# A minibinder at a strand edge of a histidine triad family protein

The surface that the binder covers on this histidine triad family protein consists of an exposed β-strand, the loop leading into it and a neighbouring patch of largely nonpolar residues. The 85-residue minibinder pairs its third strand with the target strand and lays its third helix alongside. All structures and effects on binding described here come from computation, and none has been measured.

Target sequence: MDQLFAPWRIEWVARDDDQDADADDPDDDDRCPFCALPERDDDRESKIVARSPHSFVLLNNYPYAPGHVMVIPHRHTGEFAALSDAELLDHARLKSKTLAALDAAFDPAGFNAGENLGGSAAGGSIDDHLHTHVVPRWNGDTNFMPVISDTKVLVQALDDSYDQIHEAFAGLDGALADGDDDAVRFELD

Starting binder: SSRELANFLIDEISKKVRERGVPPNIEEEDGNRSLSFVMSAEDFLEILEELIAETKDEERREALEAIYDHVKGMEGKIFVYISNN

A model of the two together, with the target as the first chain:
């Protein structure tokens, strides 16, 4: 059965409208966190696992599943049409690396990926900064999911996800890793 | 049946999760059901202790206890996913 589940849609429906909690940082009350976080000097603390020239991969603070991440262009825009050709290609290539990393880390049944587009037309809000959700899909057949009493049950600590995902990115072709606390970098040329 | 056991877990755990103000995600398609949510390991262990104490059926209690044993020792926020499929 082909699942038409869009987890970011459920997050969107259930989220608090002032819920920029995915990038909650007290120092950024008046600035977009997707702009601010990649400028900070601690990728692990900011939950940035990977970077490319024009995009970065950020762990979601309120994941719907293990490996729920966001692929985010550096440019503050809510529209793909506003990205340059280089930015579009870079974002798509980092998304491709993200799918490979999450597949290696979690061996999921598949993925749901997408954006909430067509929100506020006003600039300067978090809803106006494009972010592509990538969510591993579960059906209980994954090799790391414990099956308890013939019932498919997964319990995973969220704090462990950064290390798993970072290691998976570091294992990909073209990865440039300077240590466990810095995002894995890709030139994506 | 294992499907009936999973439905019990989904129903009872989601009820307790809601009581604690955590919004559970429940999906249902073609008789397949799943429950997922995020909460602290400590709060989830409390839910499991309550359900174990309330549950007379041996098979259901054993399933709850197996989940408890798997979660004990975890700290911080956890992701929980249960499927009847």
């Amino acid at each position: 059965m082909d699942q038409l589940f869009a987890p970011w849609r459920i997050e969107w429906v259930a989220r608090d409208d002032d819920q920029d909690a995915d990038a909650d940082d007290p120092d950024d009350d008046d600035r977009c966190p997707f702009c601010a976080l990649p400028e900070r000097d601690d990728d692990r603390e900011s939950k940035i696992v990977a970077r490319s020239p024009h995009s970065f991969v950020l762990l979601n603070n309120y994941p719907y599943a293990p490996g729920h991440v966001m692929v985010i262009p550096h440019r503050h825009t809510g529209e793909f049409a506003a990205l340059s050709d280089a930015e579009l290609l870079d974002h798509a290539r980092l998304k491709s690396k993200t799918l490979a990393a999450l597949d290696a880390a979690f061996d999921p049944a598949g993925f749901n990926a997408g954006e909430n587009l067509g929100g506020s037309a006003a600039g300067g809000s978090i809803d106006d900064h494009l972010h592509t959700h990538v969510v591993p899909r579960w059906n209980g057949d994954t090799n790391f999911m414990p099956v308890i009493s013939d019932t498919k049950v997964l319990v995973q600590a969220l704090d462990d996800s950064y290390d798993q995902i970072h290691e998976a990115f570091a294992g990909l072709d073209g990865a440039l890793a300077d240590g466990d606390d810095d995002a894995v970098r890709f030139e994506l040329d | 049946s294992s499907r009936e056991l999973a439905n019990f877990l989904i129903d009872e755990i989601s009820k307790k999760v809601r009581e604690r103000g955590v919004p559970p995600n429940i999906e249902e398609e073609d008789g397949n059901r799943s429950l997922s949510f995020v909460m602290s390991a400590e709060d989830f262990l409390e839910i499991l202790e309550e359900l174990i104490a309330e549950t007379k059926d041996e098979e259901r209690r054993e399933a709850l206890e197996a989940i408890y044993d798997h979660v004990k020792g975890m700290e911080g926020k956890i992701f929980v996913y249960i499927s009847n499929n």

Initially, binder K77, F79, Y81 and S83 form backbone hydrogen bonds with target L158, Q156, L154 and K152, respectively. Binder I67, H70, V71, M74, I78, V80 and I82 gather around target V153 and V155. Each design is compared with the parent sequence, the best obtained up to that point. Residues belong to the binder unless assigned to the target.

## The paired strand and its flanks

F44W/S83A is expected to hurt binding. In the parent sequence, F44 in the second helix grazes target V155, and S83 pairs with target K152. The variant cannot be placed reliably on the target, so crowding by the larger tryptophan is only a possible explanation.

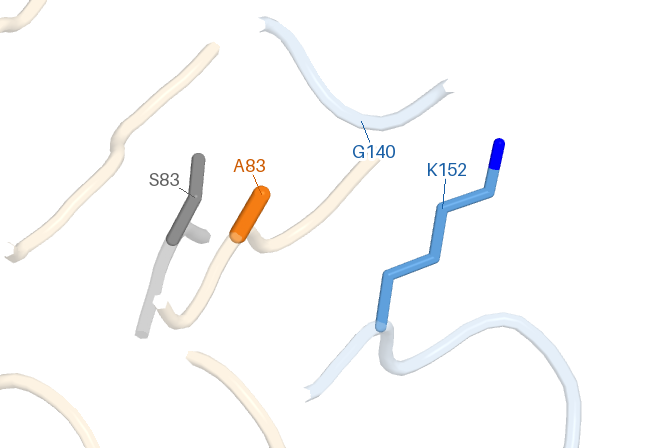
S83A beside target G140 and K152, with the old side chain gray, the new one orange and target residues blue. Only one of the repeated predictions is pictured each time, with dashes for its possible hydrogen bonds; the description keeps to bonds found in a majority of the models.

H70D/Y81F is expected to leave affinity about the same. Position 70 trades contact with target V155 for target I148. Without its hydroxyl, residue 81 loses a hydrogen bond to the target W138 backbone, but the ring settles against target P66 and M145 and strand pairing persists. The new contacts may offset the losses.

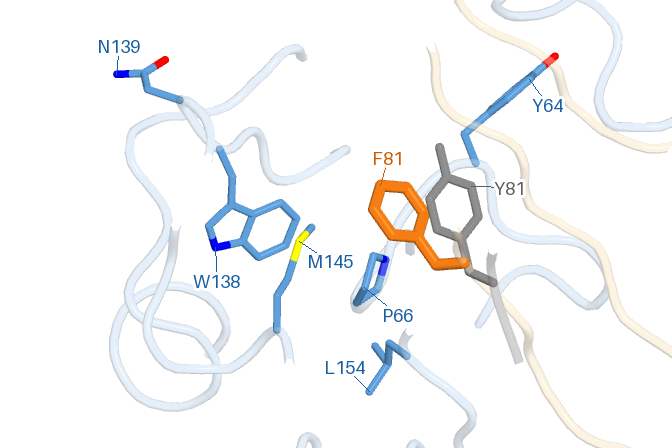
Y81F among target P66, W138, M145 and L154.

L5I/S83A makes little predicted difference. Residue 5 remains at the fringe of the target loop, and A83 keeps the backbone bond to target K152, which needs no serine hydroxyl. This tolerance suggests that F44W is the damaging substitution in the first design.

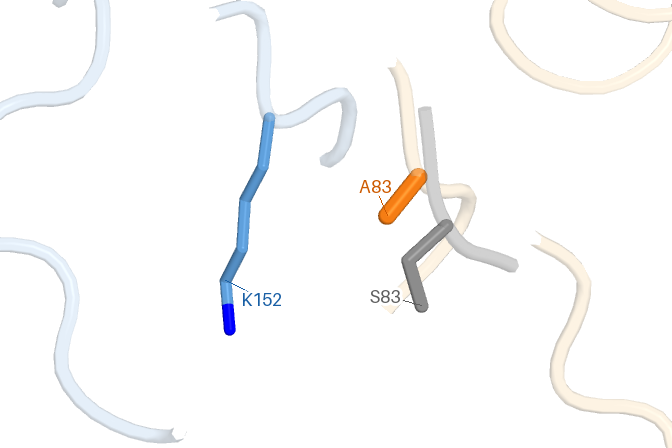
S83A opposite target K152.

A6H/E29V is expected neither to help nor to hurt. H6, in the first helix, turns a nonpolar contact with target T151 into a hydrogen bond, while V29 gives up glancing contacts with the target's N-terminus. The binder shifts, and losses elsewhere, including I67 against target I148, may cancel any gain.

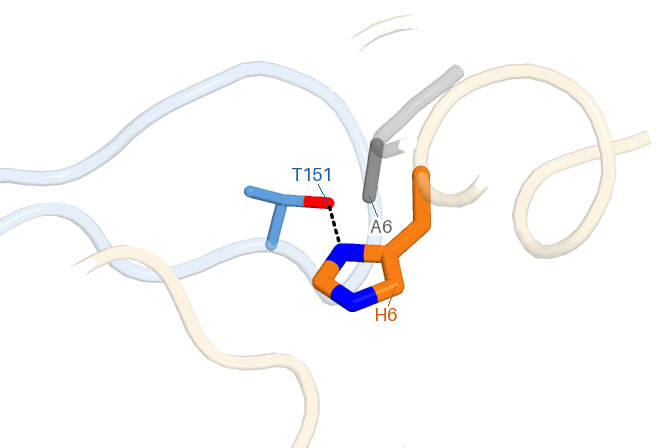
A6H next to target T151.

E27Y/M74R is expected to reduce affinity. In the parent sequence, E27 in the first strand rests against target F5, and the loop residue M74 covers target V155. No dependable arrangement emerges for the variant, although a charged arginine would plausibly suit that valine poorly.

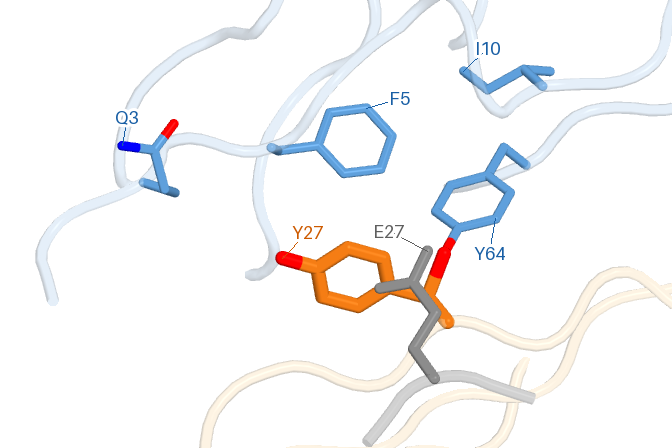
E27Y with target Q3, F5, I10 and Y64.

With E27Y/H70Y, predicted affinity is essentially unchanged. Y27 still meets target F5, and Y70 retains target V155 while reaching target M145, although Y81 no longer lies against target W138. Since E27Y is tolerated here, M74R is the likelier liability in the preceding design.

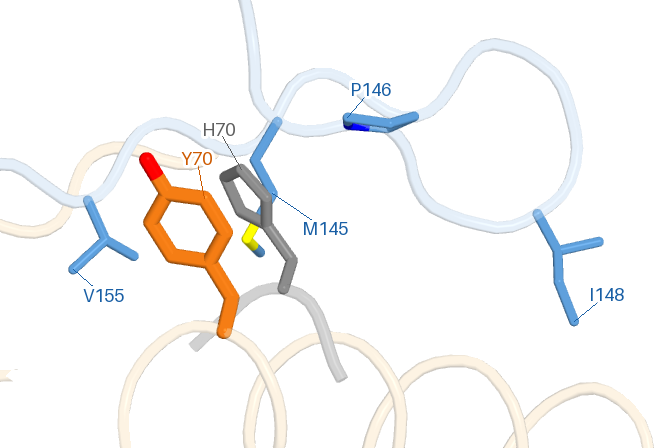
H70Y near target M145, P146, I148 and V155.

L9K/F79K is expected to hurt binding severely. In the parent sequence, L9 skims target T151, while F79 sits among target Y64, A65, P66 and L154. The variant has no well-defined binding position. Burying a lysine in this nonpolar patch is probably costly, but the two substitutions cannot be separated.

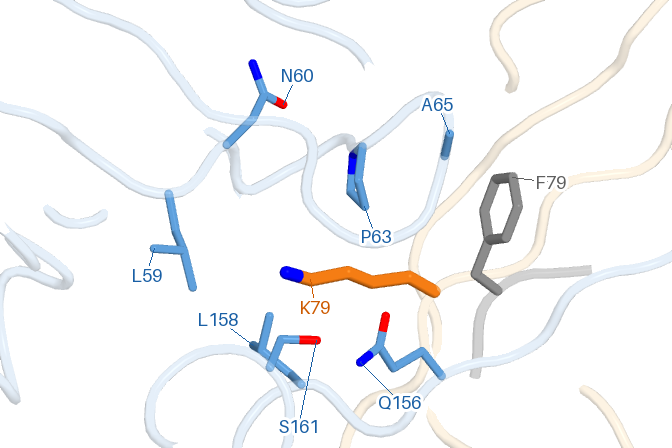
F79K with target P63, A65, Q156 and L158.

## The centre of the sheet and the adjoining helices

P24F/I78V is expected to enhance affinity and becomes the parent sequence. F24, in the first strand, reaches target W12, whereas proline has no lasting contact. The smaller V78 keeps target V155 but releases target A157. The binder repositions, bringing P23 against target Y62, E27 into a salt bridge with target R137 and S36 into a hydrogen bond with the target P63 backbone. This broader footprint may explain the gain, which cannot be assigned to either substitution alone.

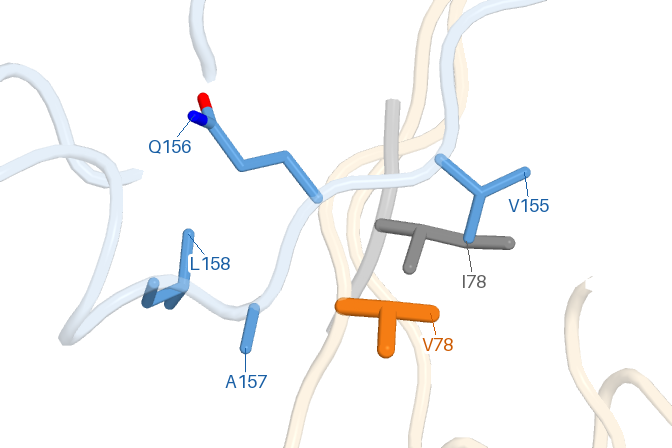
I78V beside target V155, Q156, A157 and L158.

For S2Y/V71Y, a large loss of affinity is expected. S2 normally touches target D150 at the periphery, and V71 abuts target V155 at the centre. No reliable complex is obtained, perhaps because a tyrosine cannot fit among the side chains already enclosing that valine.

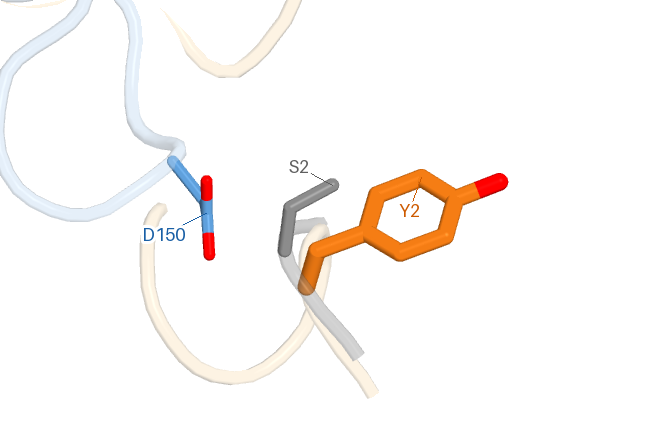
S2Y near target D150, with the variant superimposed on the parent's pose.

E62S/F79I is expected to help, and both substitutions are carried forward. S62 drops a marginal contact with target S149. I79 keeps its contact with target P63 and its backbone bond to target Q156, while its side chain leaves target A65, P66 and L154 to lean on that glutamine. H70 gains a hydrogen bond to the target V155 backbone. A compact, β-branched isoleucine may seat the strand better, though E62S could also contribute.

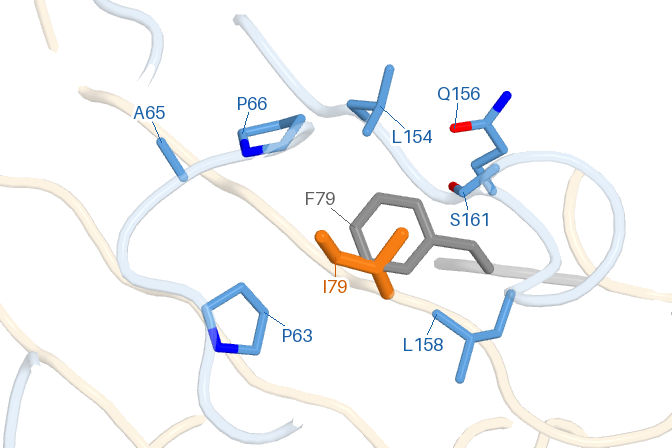
F79I among target P63, A65, P66, L154 and Q156.

I67Q/V78L is expected to reduce affinity sharply. Q67 still meets target I148 and V153, but places a polar amide against these hydrophobic side chains. L78 keeps target V155 and exchanges target Q156 for A157, while H70 loses its new hydrogen bond. Either polar burial or added bulk could be responsible.

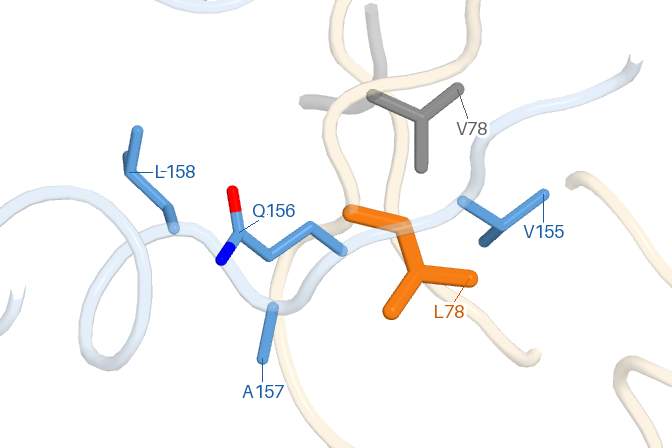
V78L alongside target V155, Q156, A157 and L158.

V78Q/S83I is also expected to hurt greatly. Q78 leaves target V155 to pair with target L158, V80 pairs with target Q156, and I83 contacts target V153 instead of bonding to target K152. The strand appears to slip by one residue, possibly because glutamine is poorly suited to the valine's nonpolar site.

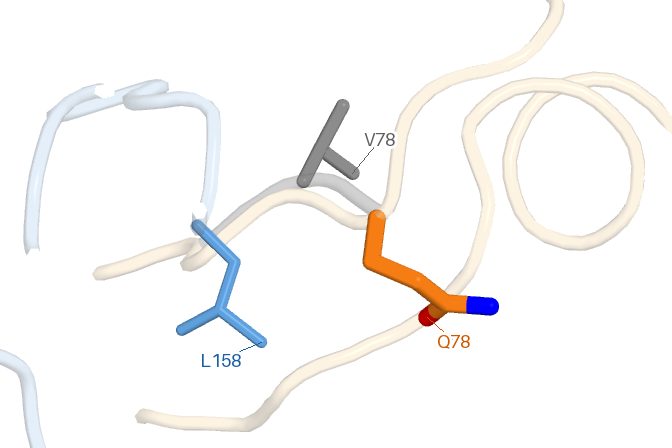
V78Q at target L158, with the parent binder superimposed on the new pose.

R18T/A66E has no appreciable predicted effect. Neither residue at position 18 engages the target consistently. Whereas A66 only brushes target I148, E66 lies against it and hydrogen-bonds to both the backbone and side chain of target S149. Such peripheral bonds may gain little over bonds to water.

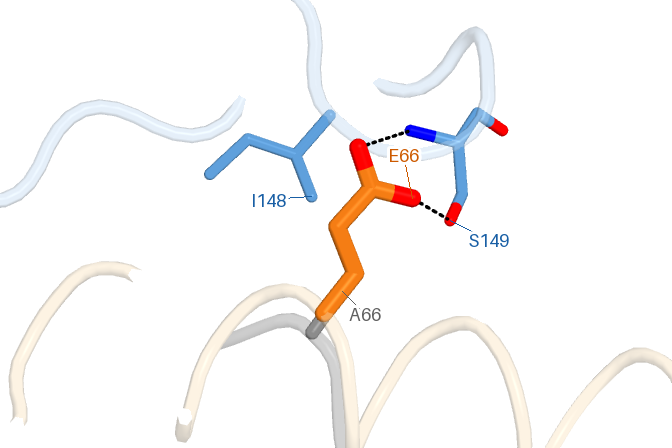
A66E beside target I148 and S149.

I79F/Y81L is expected to reduce affinity substantially. F79 spreads over target A65, P66, W138, L154 and L158, while L81 abandons the tyrosine's contacts with target A65, P66 and F144 for target N139, M145 and L154. Both backbone pairings survive, but the binder shifts and S36 loses its bonds to the target P63 and Y64 backbone. Reversing F79I and removing the ring at position 81 may both matter.

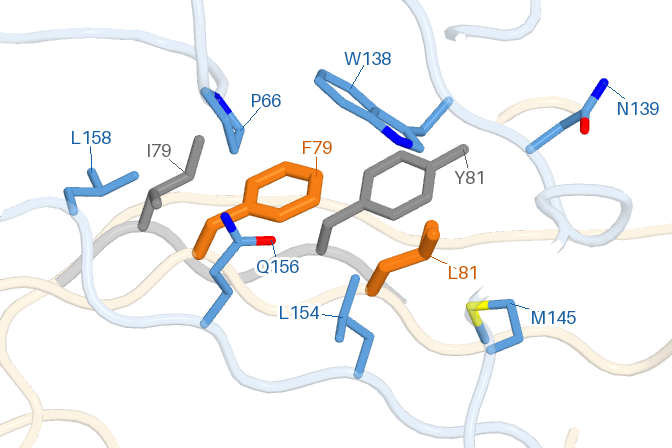
I79F/Y81L with target P66, W138, N139, M145, L154 and L158.

## The rim and the binder's first strand

L9F/A66T is expected to be roughly neutral. F9 keeps target T151 and extends to target V153, while T66 only skirts target I148 and S149. Extra contact along this loop again seems to add little.

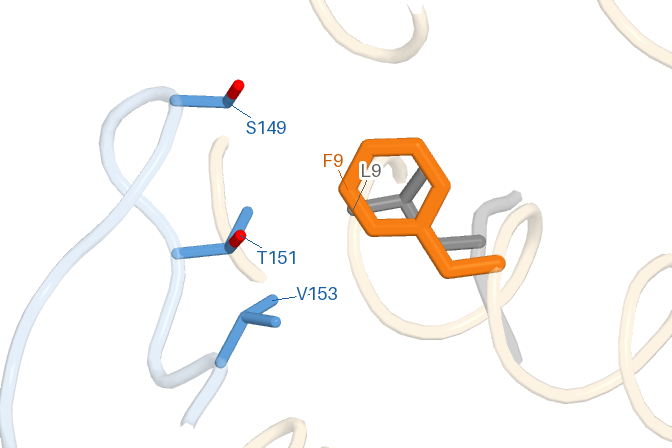
L9F near target S149, T151 and V153.

F24P/H70Y is expected to hurt markedly. Y70 stays against target V155 but loses histidine's hydrogen bond to its backbone. Residue 24 has no persistent target contact in either design, yet the links from P23, E27 and S36 to target Y62, R137 and P63 disappear. These links first appear with P24F/I78V, and H70Y is tolerated earlier, so proline may act indirectly by distorting the first strand.

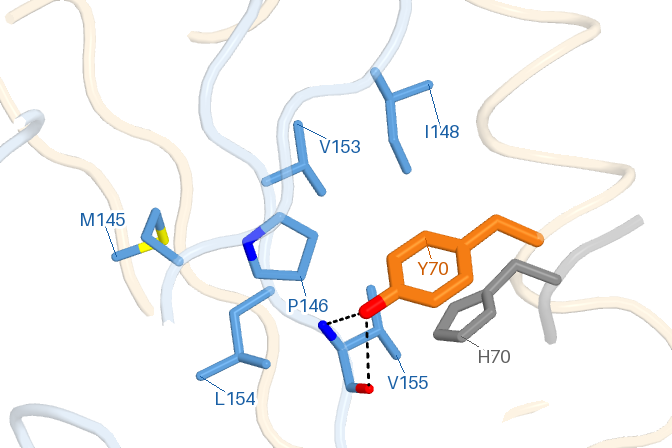
H70Y with target M145, I148, V153 and V155.

E27G/E28T is expected to enhance affinity and becomes the parent sequence. G27 gives up contact with target Y64 and the salt bridge to target R137, merely grazing target W8, while residue 28 remains without a stable partner. Elsewhere, P23 gains target W12 and A66 gains target V147. These contacts do not clearly explain the improvement; removing negative charge near an acidic target is one possibility.

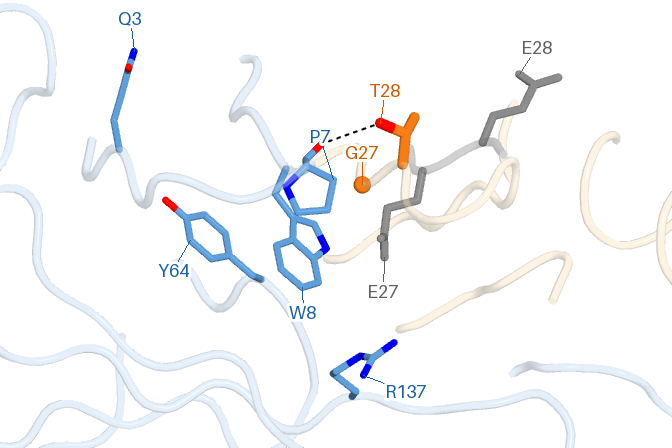
E27G/E28T with target P7, W8, Y64 and R137.

F24Y/V78D is expected to reduce affinity greatly. Residue 24 moves from target E11 to V13, and D78 leaves target V155 and Q156 to pair with target L158. The displacement resembles that of V78Q/S83I, again suggesting that a polar residue at position 78 disturbs the strand register.

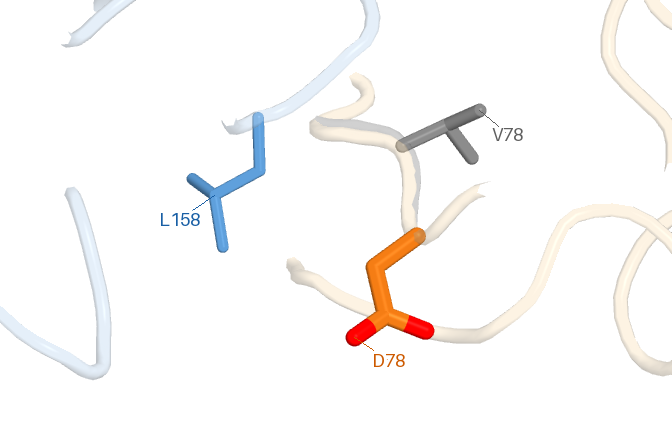
V78D at target L158, with the parent binder overlaid on the new pose.

## The interface as a whole

The best design carries P24F/E27G/E28T/E62S/I78V/F79I. Its interface is modelled with confidence, and its predicted binding is far better than that of the starting binder.

Final binder: SSRELANFLIDEISKKVRERGVPFNIGTEDGNRSLSFVMSAEDFLEILEELIAETKDEERRSALEAIYDHVKGMEGKVIVYISNN

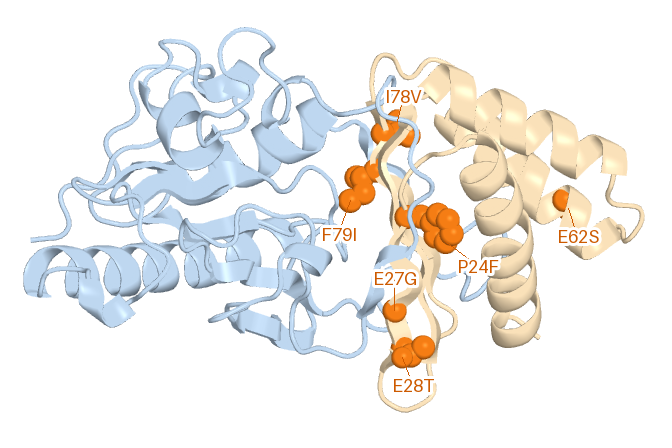
The final complex, with the target pale blue, the binder pale orange and side chains that differ from the start as orange spheres.

The predictions favor a binder whose residues 77, 79, 81 and 83 pair in register with the target strand. They prefer compact, β-branched hydrophobic residues at 78 and 79 and an aromatic ring at 81, while serine or alanine serves at 83. Target V153 and V155 are best enclosed by closely fitting nonpolar side chains, including F44, I67, V71, V80 and I82, with H70 adding a hydrogen bond to the target backbone.

In the first strand, the favored combination has phenylalanine rather than proline at 24, glycine at 27 and threonine at 28. P23, N25 and S36 then engage the target's Y62–Y64 loop, and E29 forms a salt bridge with target R137. Extra contacts along target I148–T151 bring little predicted benefit. Although paired substitutions leave individual effects uncertain, the results argue against bulkier rings at 44 and 71, polar or charged residues at 67, 74, 78 and 79, and leucine at 81.